User: What surface does this nanobody cover on its target, a YolD-like family protein from Bacillaceae?

Expert: Mainly an exposed strand, along with parts of the neighbouring strands and loops. All structures and outcomes here are computational predictions, judged at the interface, and none is measured.

User: Here is the target: MQQDRGSIKWTSLMLPEHVDLLRNLWQEDKKTSKPILDPQEIEIINDQLIYAYKQQHSVALTVYKDHAVNDYIGTIIKLDKNTNHVSLQLNKYEEVTVNFKNIISISPK

And the starting nanobody: QVQLQESGGGLVQAGGSLRLSCAASGISISNFDLAWYRQTPGKQRERIAIIKSDGKIDYVDSVKGRFTISRDDAKNTMYLQMNSLIPEDTAVYYCNLARTEDGITVKFWGRGTQVTVSS

A model of the two together, with the target as the first chain:
């Protein structure tokens, strides 16, 4: 049976649990896909990492993991060629290590 | 926000014992690998004992049989029992929490506590 009443007729055709389900599906679809870097961009990131490490200046690493993008701000304390890992000192007591393949950009901070 | 505080260091004669504690605040230790590191002047920080989140324990050879790492998740604290101490154990001892999730490793460090073993 259709309910046709002025200002509410569109909303009365849709059950609340269907609205919530659609919202959940839309939120799942908004997760970030991994950016694709060409070989030139990768070489630029590699050169920037080496330069920042040698200079010991603060950088922001933009890292893609699990459909999300996170920025880590700190000083590069290790470049491990054997494991392709980059370690960043975020502050006196906290450090993070990420795989080189997950770094999508580096900028001075 | 996350803080690790070591305690129990000090001066001890060779052959003696010390128990180090590392109390964590601002984070639960239950899902972390817990480790003790030590550092002497002019050398790199060395991991000497680890107790992983799955319960696996490992020691470097120089401390096996003398040191025992343990954790008390209810007290949010880890420990290092150090027996049969020798002057070569003199160092600053650091507690460390580490967790790897989805290829990202986060580590937290304590301030360090001095252990001095006199002959």
């Amino acid at each position: 049976m259709q309910q046709d009443r002025g200002s509410i007729k569109w909303t009365s055709l849709m059950l609340p649990e269907h609205v919530d389900l659609l919202r959940n599906l839309w939120q799942e679809d908004k997760k970030t896909s991994k950016p694709i870097l060409d070989p030139q961009e990768i070489e630029i990131i590699n050169d920037q990492l080496i330069y920042a490490y040698k200079q010991q200046h603060s950088v922001a690493l933009t890292v893609y993991k699990d459909h999300a993008v996170n920025d880590y701000i700190g000083t590069i304390i290790k470049l491990d060629k054997n494991t392709n890992h980059v370690s960043l000192q975020l502050n006196k007591y906290e450090e993070v290590t990420v795989n080189f393949k997950n770094i999508i950009s580096i900028s001075p901070k | 926000q996350v803080q690790l505080q070591e305690s129990g260091g000090g001066l001890v004669q060779a052959g003696g014992s010390l128990r180090l504690s590392c109390a964590a605040s601002g984070i639960s230790i239950s899902n972390f690998d817990l480790a003790w590191y030590r550092q002497t002047p002019g050398k790199q920080r060395e991991r000497i004992a680890i107790i992983k989140s799955d319960g696996k324990i490992d020691y470097v050879d120089s401390v096996k049989g003398r040191f025992t790492i343990s954790r008390d998740d209810a007290k949010n604290t880890m420990y290092l029992q150090m027996n049969s101490l020798i002057p070569e154990d003199t160092a600053v001892y650091y507690c460390n929490l580490a967790r790897t999730e989805d290829g990202i490793t986060v580590k937290f460090w304590g301030r360090g506590t001095q252990v001095t073993v006199s002959s």

How do they meet?

Expert: I number each chain sequentially, without an antibody scheme. The binder's CDR3 loop and the framework after it run along the target's strand: binder Thr105, Lys107 and Trp109 make backbone hydrogen bonds with target Thr97, Glu95 and Tyr93, respectively. Nearer the loop's tip, binder Asp102 and Ile104 rest against target Lys65. Each step mutates the reference, meaning the best design so far, and is compared with it.

User: If we introduce K107G, should we expect the binder to improve?

Expert: No, expect a decline. Glycine keeps the backbone hydrogen bond to target Glu95, so the contacts don't explain the loss. Lysine's positive charge may suit this acidic stretch, and glycine may also loosen the binder's strand.

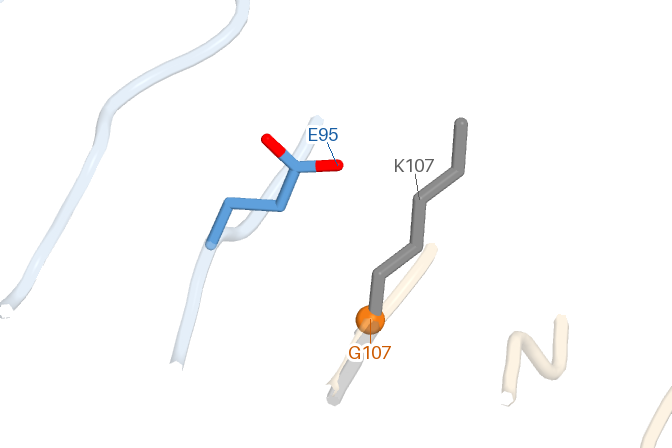
K107G beside target Glu95, with the old side chain gray, the new one orange and target residues blue. Dashes in these pictures mark polar contacts in a single prediction; the text goes by what most predictions agree on, which may be fewer bonds.

User: Does E101S weaken or strengthen the predicted grip?

Expert: Neither, the modelled grip is essentially unchanged. Binder Glu101 has no steady contact with the target, and serine only brushes target Lys65. The starting design stays the reference.

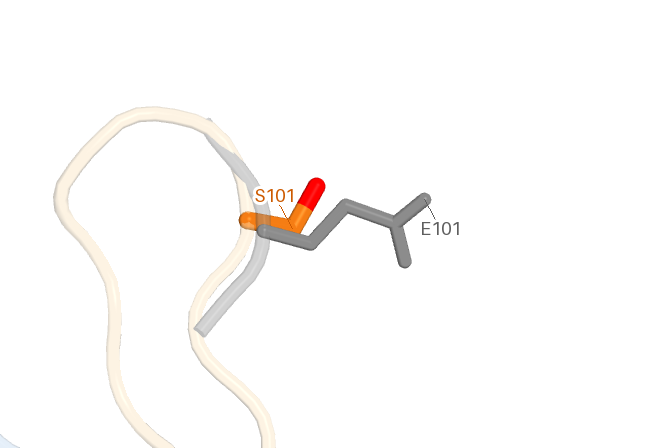
E101S, with no target residue close enough to draw.

User: Any binding benefit from T105R?

Expert: None, it's predicted to be a large liability. Arginine keeps the backbone bond to target Thr97 and also leans against that residue, but binder Asp102 loses its packing on target Lys65 and Asp66. The long side chain may disturb how the loop's tip sits.

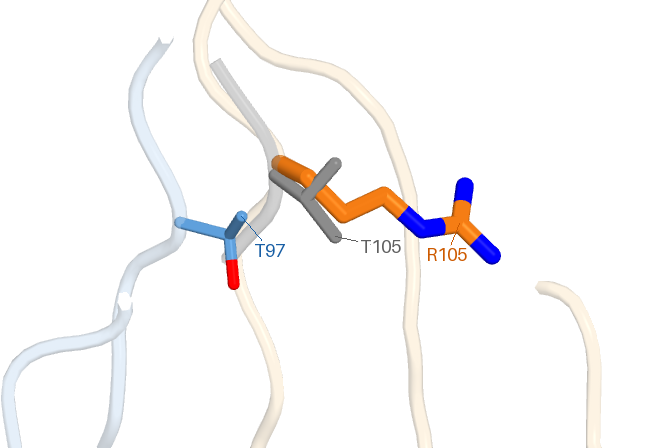
T105R beside target Thr97.

User: What's the verdict on G103V?

Expert: Neutral, with predicted binding about the same. Binder Gly103 only grazes the target, whereas valine packs against target Lys65 and Asn102. Binder Ile104 gains contact with target Val96, and binder Asp102 trades its packing on target Asp66 for a hydrogen bond to that residue's backbone. These extra contacts bring no net gain, so glycine stays.

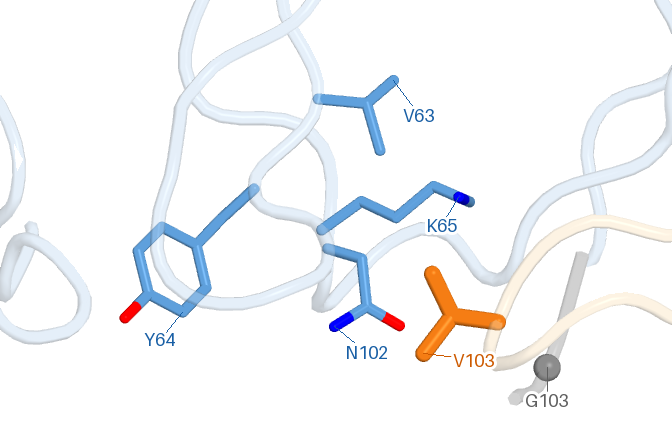
G103V among target Val63, Tyr64, Lys65 and Asn102.

User: Should we expect an improvement from K107L?

Expert: No, expect a steep decline. The backbone bond to target Glu95 survives again, though binder Asp102 stops packing on target Asp66. Leucine puts an uncharged, greasy group beside an acidic residue, which may be a poor match, but the contacts hardly account for so large a drop.

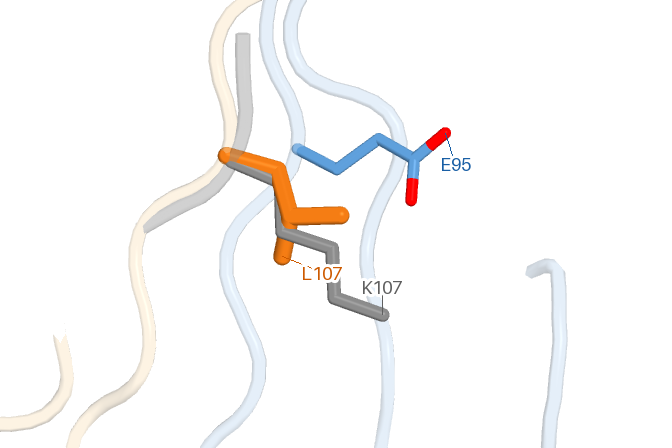
K107L beside target Glu95.

User: Would K107H tighten or loosen the hold?

Expert: It's predicted to loosen it, with the same backbone bond to target Glu95 intact. Histidine is polar, but shorter than lysine and mostly uncharged at neutral pH. All three replacements give up a long, positive side chain, which suggests that this is what the position prefers, although no salt bridge appears.

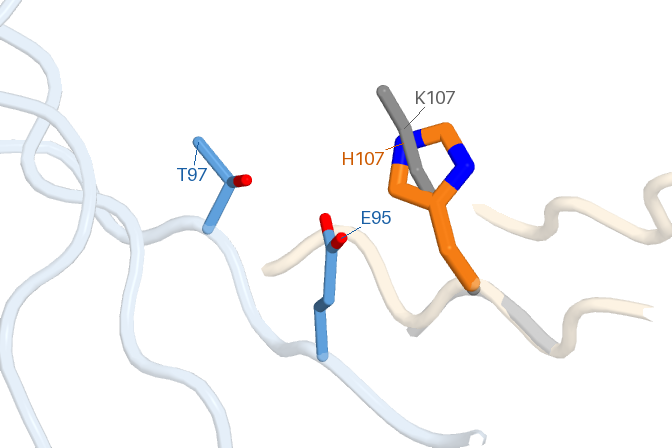
K107H near target Glu95 and Thr97, with the old binder laid onto the new pose.

User: Does binding gain anything from D102A?

Expert: No benefit and no harm are predicted. Binder Asp102 packs on target Lys65 and Asp66, which puts two negative charges close together. Alanine removes that pairing and still touches Asp66, but loses Lys65. The relief and the lost contact may cancel out.

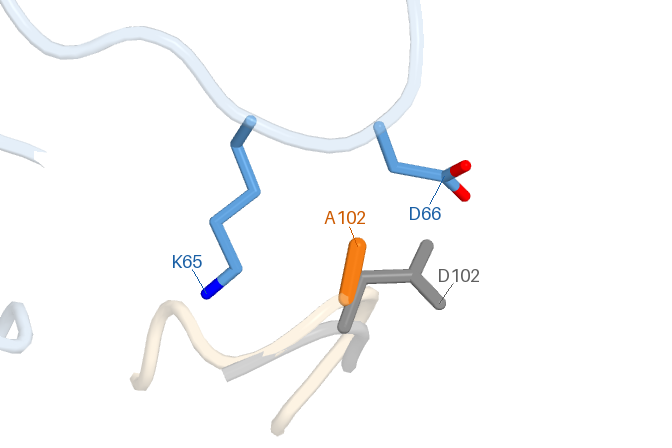
D102A beside target Lys65 and Asp66.

User: And the verdict on D102V?

Expert: Unfavourable, with weaker predicted binding. Valine also removes the like charge, but keeps target Lys65 and loses target Asp66. Removing the charge is evidently not enough, and a branched, nonpolar side chain may fit this polar turn less well than aspartate or the small alanine.

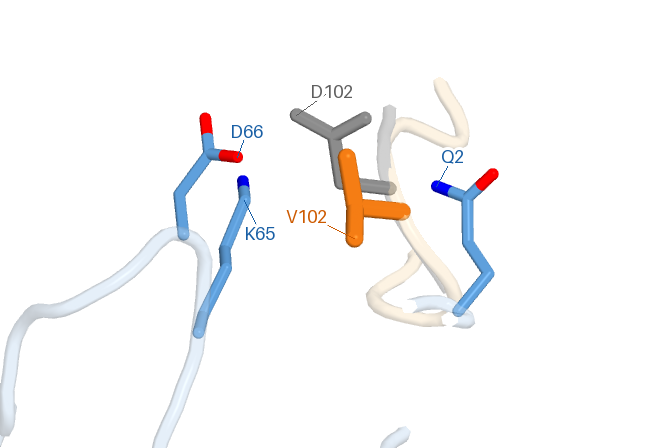
D102V with target Gln2, Lys65 and Asp66.

User: If we introduce F108M, should the binder improve?

Expert: No, a decline is expected. Both side chains lie against target Glu94, so the contact partner is unchanged. A flat, rigid ring may cover the glutamate's carbon chain better than flexible methionine does.

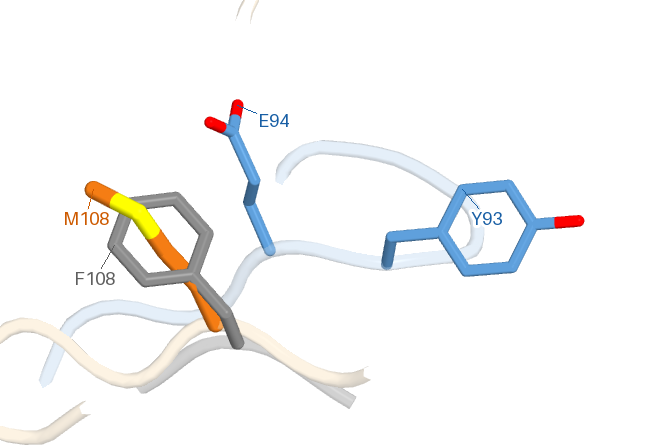
F108M beside target Tyr93 and Glu94.

User: What does T105Y do to the grip?

Expert: It's predicted to weaken it greatly. Threonine makes a backbone bond with target Thr97, but with tyrosine the complex has no reliable modelled arrangement, so I can't say which contacts change. Together with arginine, it hints that bulk is unwelcome here.

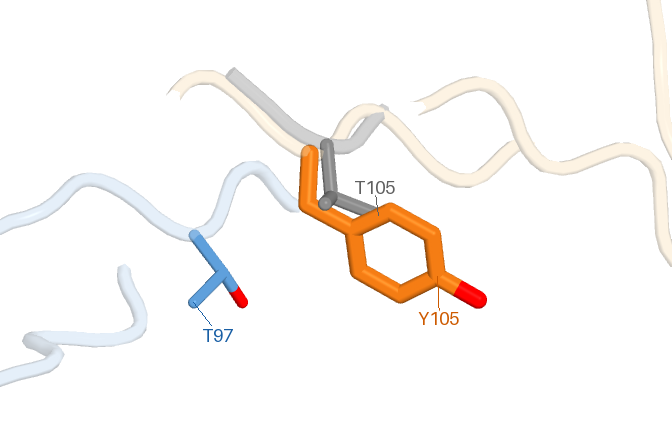
T105Y near target Thr97, in an uncertain pose.

User: Any binding benefit from I104V?

Expert: Yes, a predicted benefit, and this becomes the reference. Valine packs against target Lys65 and Val98 just as isoleucine does, so the contacts don't reveal why. It keeps a branched, nonpolar shape suited to Val98 and the lysine's carbon chain, and may settle there more comfortably with one carbon fewer.

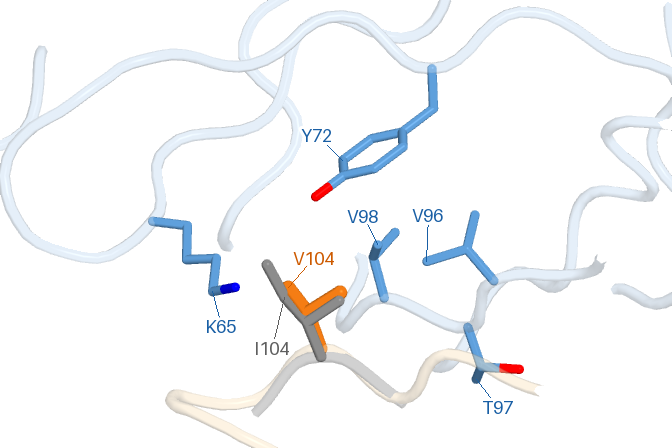
I104V among target Lys65, Tyr72, Val96, Thr97 and Val98.

User: What's the verdict on E101S, now with binder Val104 in place?

Expert: Favourable: predicted binding improves, and the reference now carries I104V+E101S. Here binder Glu101 only skims target Lys65, while serine hydrogen-bonds to target Asp66, a more natural partner for a hydroxyl than for another acid. Binder Asp102 gains a backbone hydrogen bond to target Asn102, and the backbones of binder Gly103 and target Asn99 pair up. The same mutation is neutral alongside Ile104, so Val104 may let the loop sit where serine can reach its partner.

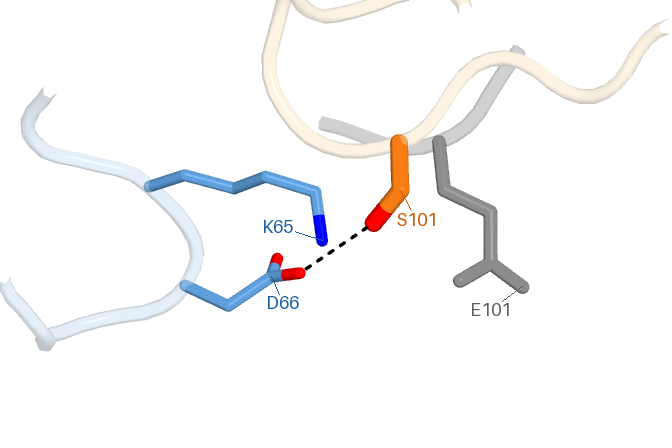
E101S on the Val104 design, beside target Lys65 and Asp66.

User: Should we expect S101A to improve on that?

Expert: No, expect a large decline. Alanine lacks the hydroxyl, loses the hydrogen bond to target Asp66 and merely brushes target Lys65. Binder Asp102 also loses its backbone bond to target Asn102. This suggests that serine helps through its hydroxyl, and that small size alone won't do.

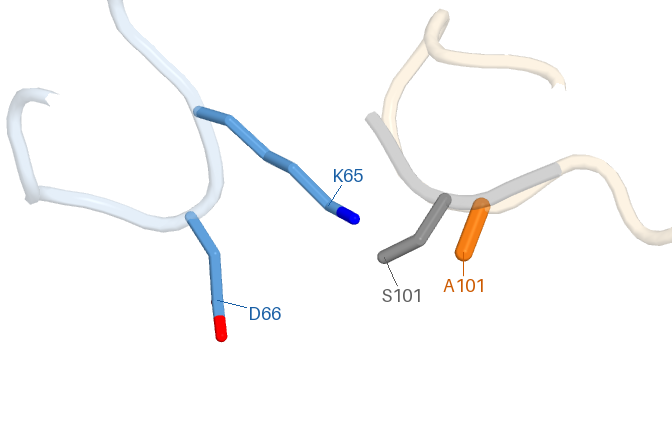
S101A beside target Lys65 and Asp66.

User: Does K56R weaken or strengthen the grip?

Expert: Neither, according to the prediction. This binder position lies in CDR2, and neither lysine nor arginine makes lasting contact with the target. The reference keeps its lysine.

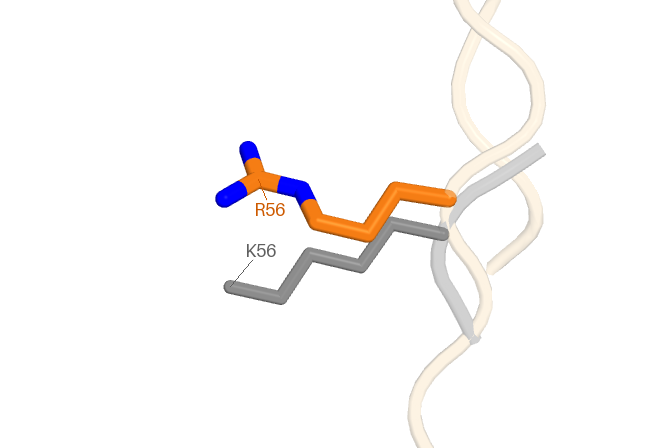
K56R, with no target residue near enough to show.

User: Is there any benefit from T105V?

Expert: None, it's a predicted liability. The backbone bond to target Thr97 holds and binder Asp102 gains packing on target Asp66, but binder Gly103 loses its backbone bond to target Asn99. Valine is nearly threonine's shape, with a methyl in place of the hydroxyl. Avoiding bulk therefore seems insufficient, and the hydroxyl may help shape the loop.

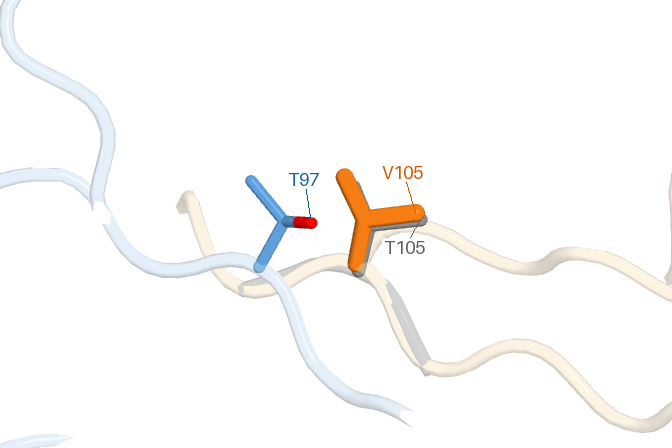
T105V beside target Thr97.

User: What's the verdict on V106L?

Expert: Neutral, with no real change in predicted binding. Binder Val106 lightly touches target Glu94, Glu95 and Val96, while the longer leucine packs against Glu94. That added contact seems to be worth little, and valine stays.

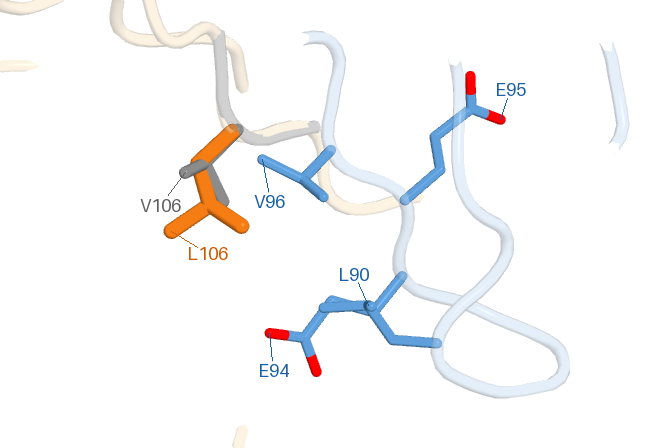
V106L among target Leu90, Glu94, Glu95 and Val96.

User: If we introduce V104F, should we expect improvement?

Expert: No, expect no meaningful change. In the current reference, binder Val104 packs on target Lys65, Tyr72 and Val98. Phenylalanine keeps these and adds target Val96, which binder Val106 now contacts too. However, binder Ser101 loses its hydrogen bond to target Asp66, and binder Asp102 loses both its packing on Lys65 and its bond to the Asp66 backbone. The patch accepts a ring, but the extra packing seems to be paid for in polar contacts. Valine stays.

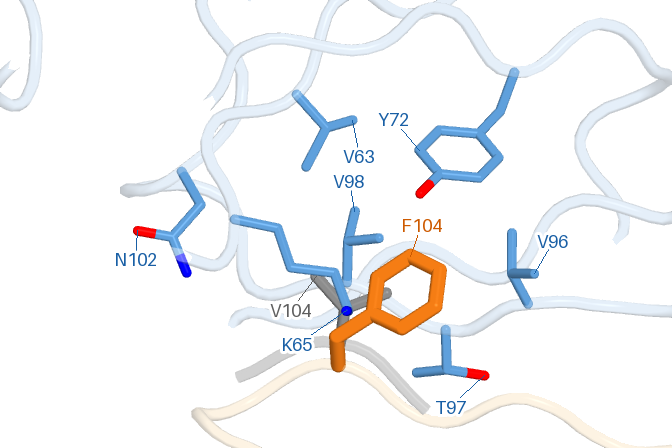
V104F among target Val63, Lys65, Tyr72, Val96, Thr97, Val98 and Asn102.

User: Does V106N tighten or loosen the hold?

Expert: Neither, the predicted hold is about the same. Valine's faint contacts with target Glu94, Glu95 and Val96 give way to equally faint ones with target Lys65, Tyr72, Glu95 and Val96. Polar asparagine fares like the two nonpolar residues, so little seems to depend on this side chain.

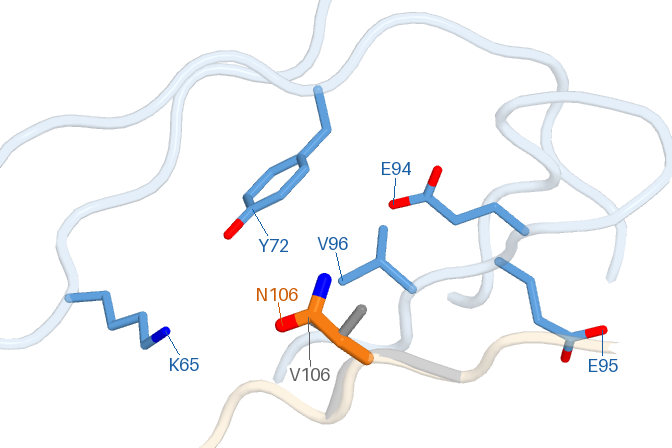
V106N among target Lys65, Tyr72, Glu94, Glu95 and Val96.

User: Which design comes out best overall?

Expert: The one carrying I104V+E101S. It is predicted to bind better than the start, and its interface is modelled with confidence.

Its sequence is: QVQLQESGGGLVQAGGSLRLSCAASGISISNFDLAWYRQTPGKQRERIAIIKSDGKIDYVDSVKGRFTISRDDAKNTMYLQMNSLIPEDTAVYYCNLARTSDGVTVKFWGRGTQVTVSS

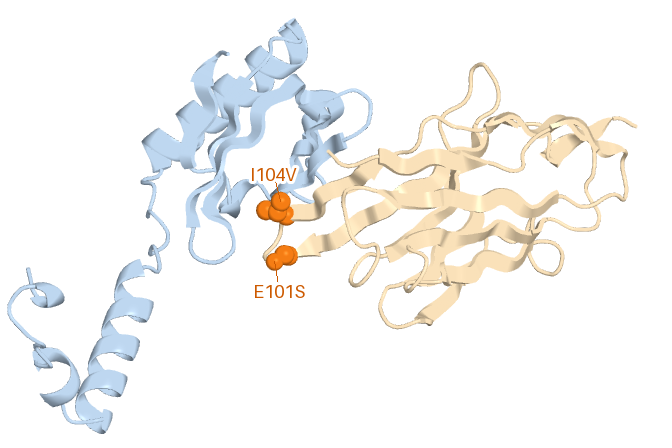
The whole final complex, with the target pale blue, the binder pale orange and the side chains changed by I104V+E101S as orange spheres.

User: So what does this target want from a binder?

Expert: The predictions favor a strand paired along the target's own, with backbone hydrogen bonds from binder Gly103, Thr105, Lys107 and Trp109 to target Asn99, Thr97, Glu95 and Tyr93. Side chains still matter along that strand. The preferred ones are the small, hydroxyl-bearing threonine at 105, the long, positive lysine at 107 near target Glu95, and the aromatic phenylalanine at 108 against target Glu94. Binder Trp109 and Arg111 also pack on target Tyr93, though no step tests them.

At the loop's tip, the predictions favor valine at binder 104 against target Lys65, Tyr72 and Val98, together with serine at 101 to hydrogen-bond with target Asp66. Phenylalanine at 104 does about as well as valine, and binder Asp102 can stay despite the like charge nearby. Binder positions 56, 103 and 106 tolerate the mutations tried without gaining from them.

They argue against bulky residues or valine at binder 105, glycine, leucine or histidine at 107, methionine at 108, valine at 102 and alanine at 101. Added packing alone brings no predicted gain in these steps, so favor side chains that preserve the strand pairing and the hydrogen bonds at the loop's tip.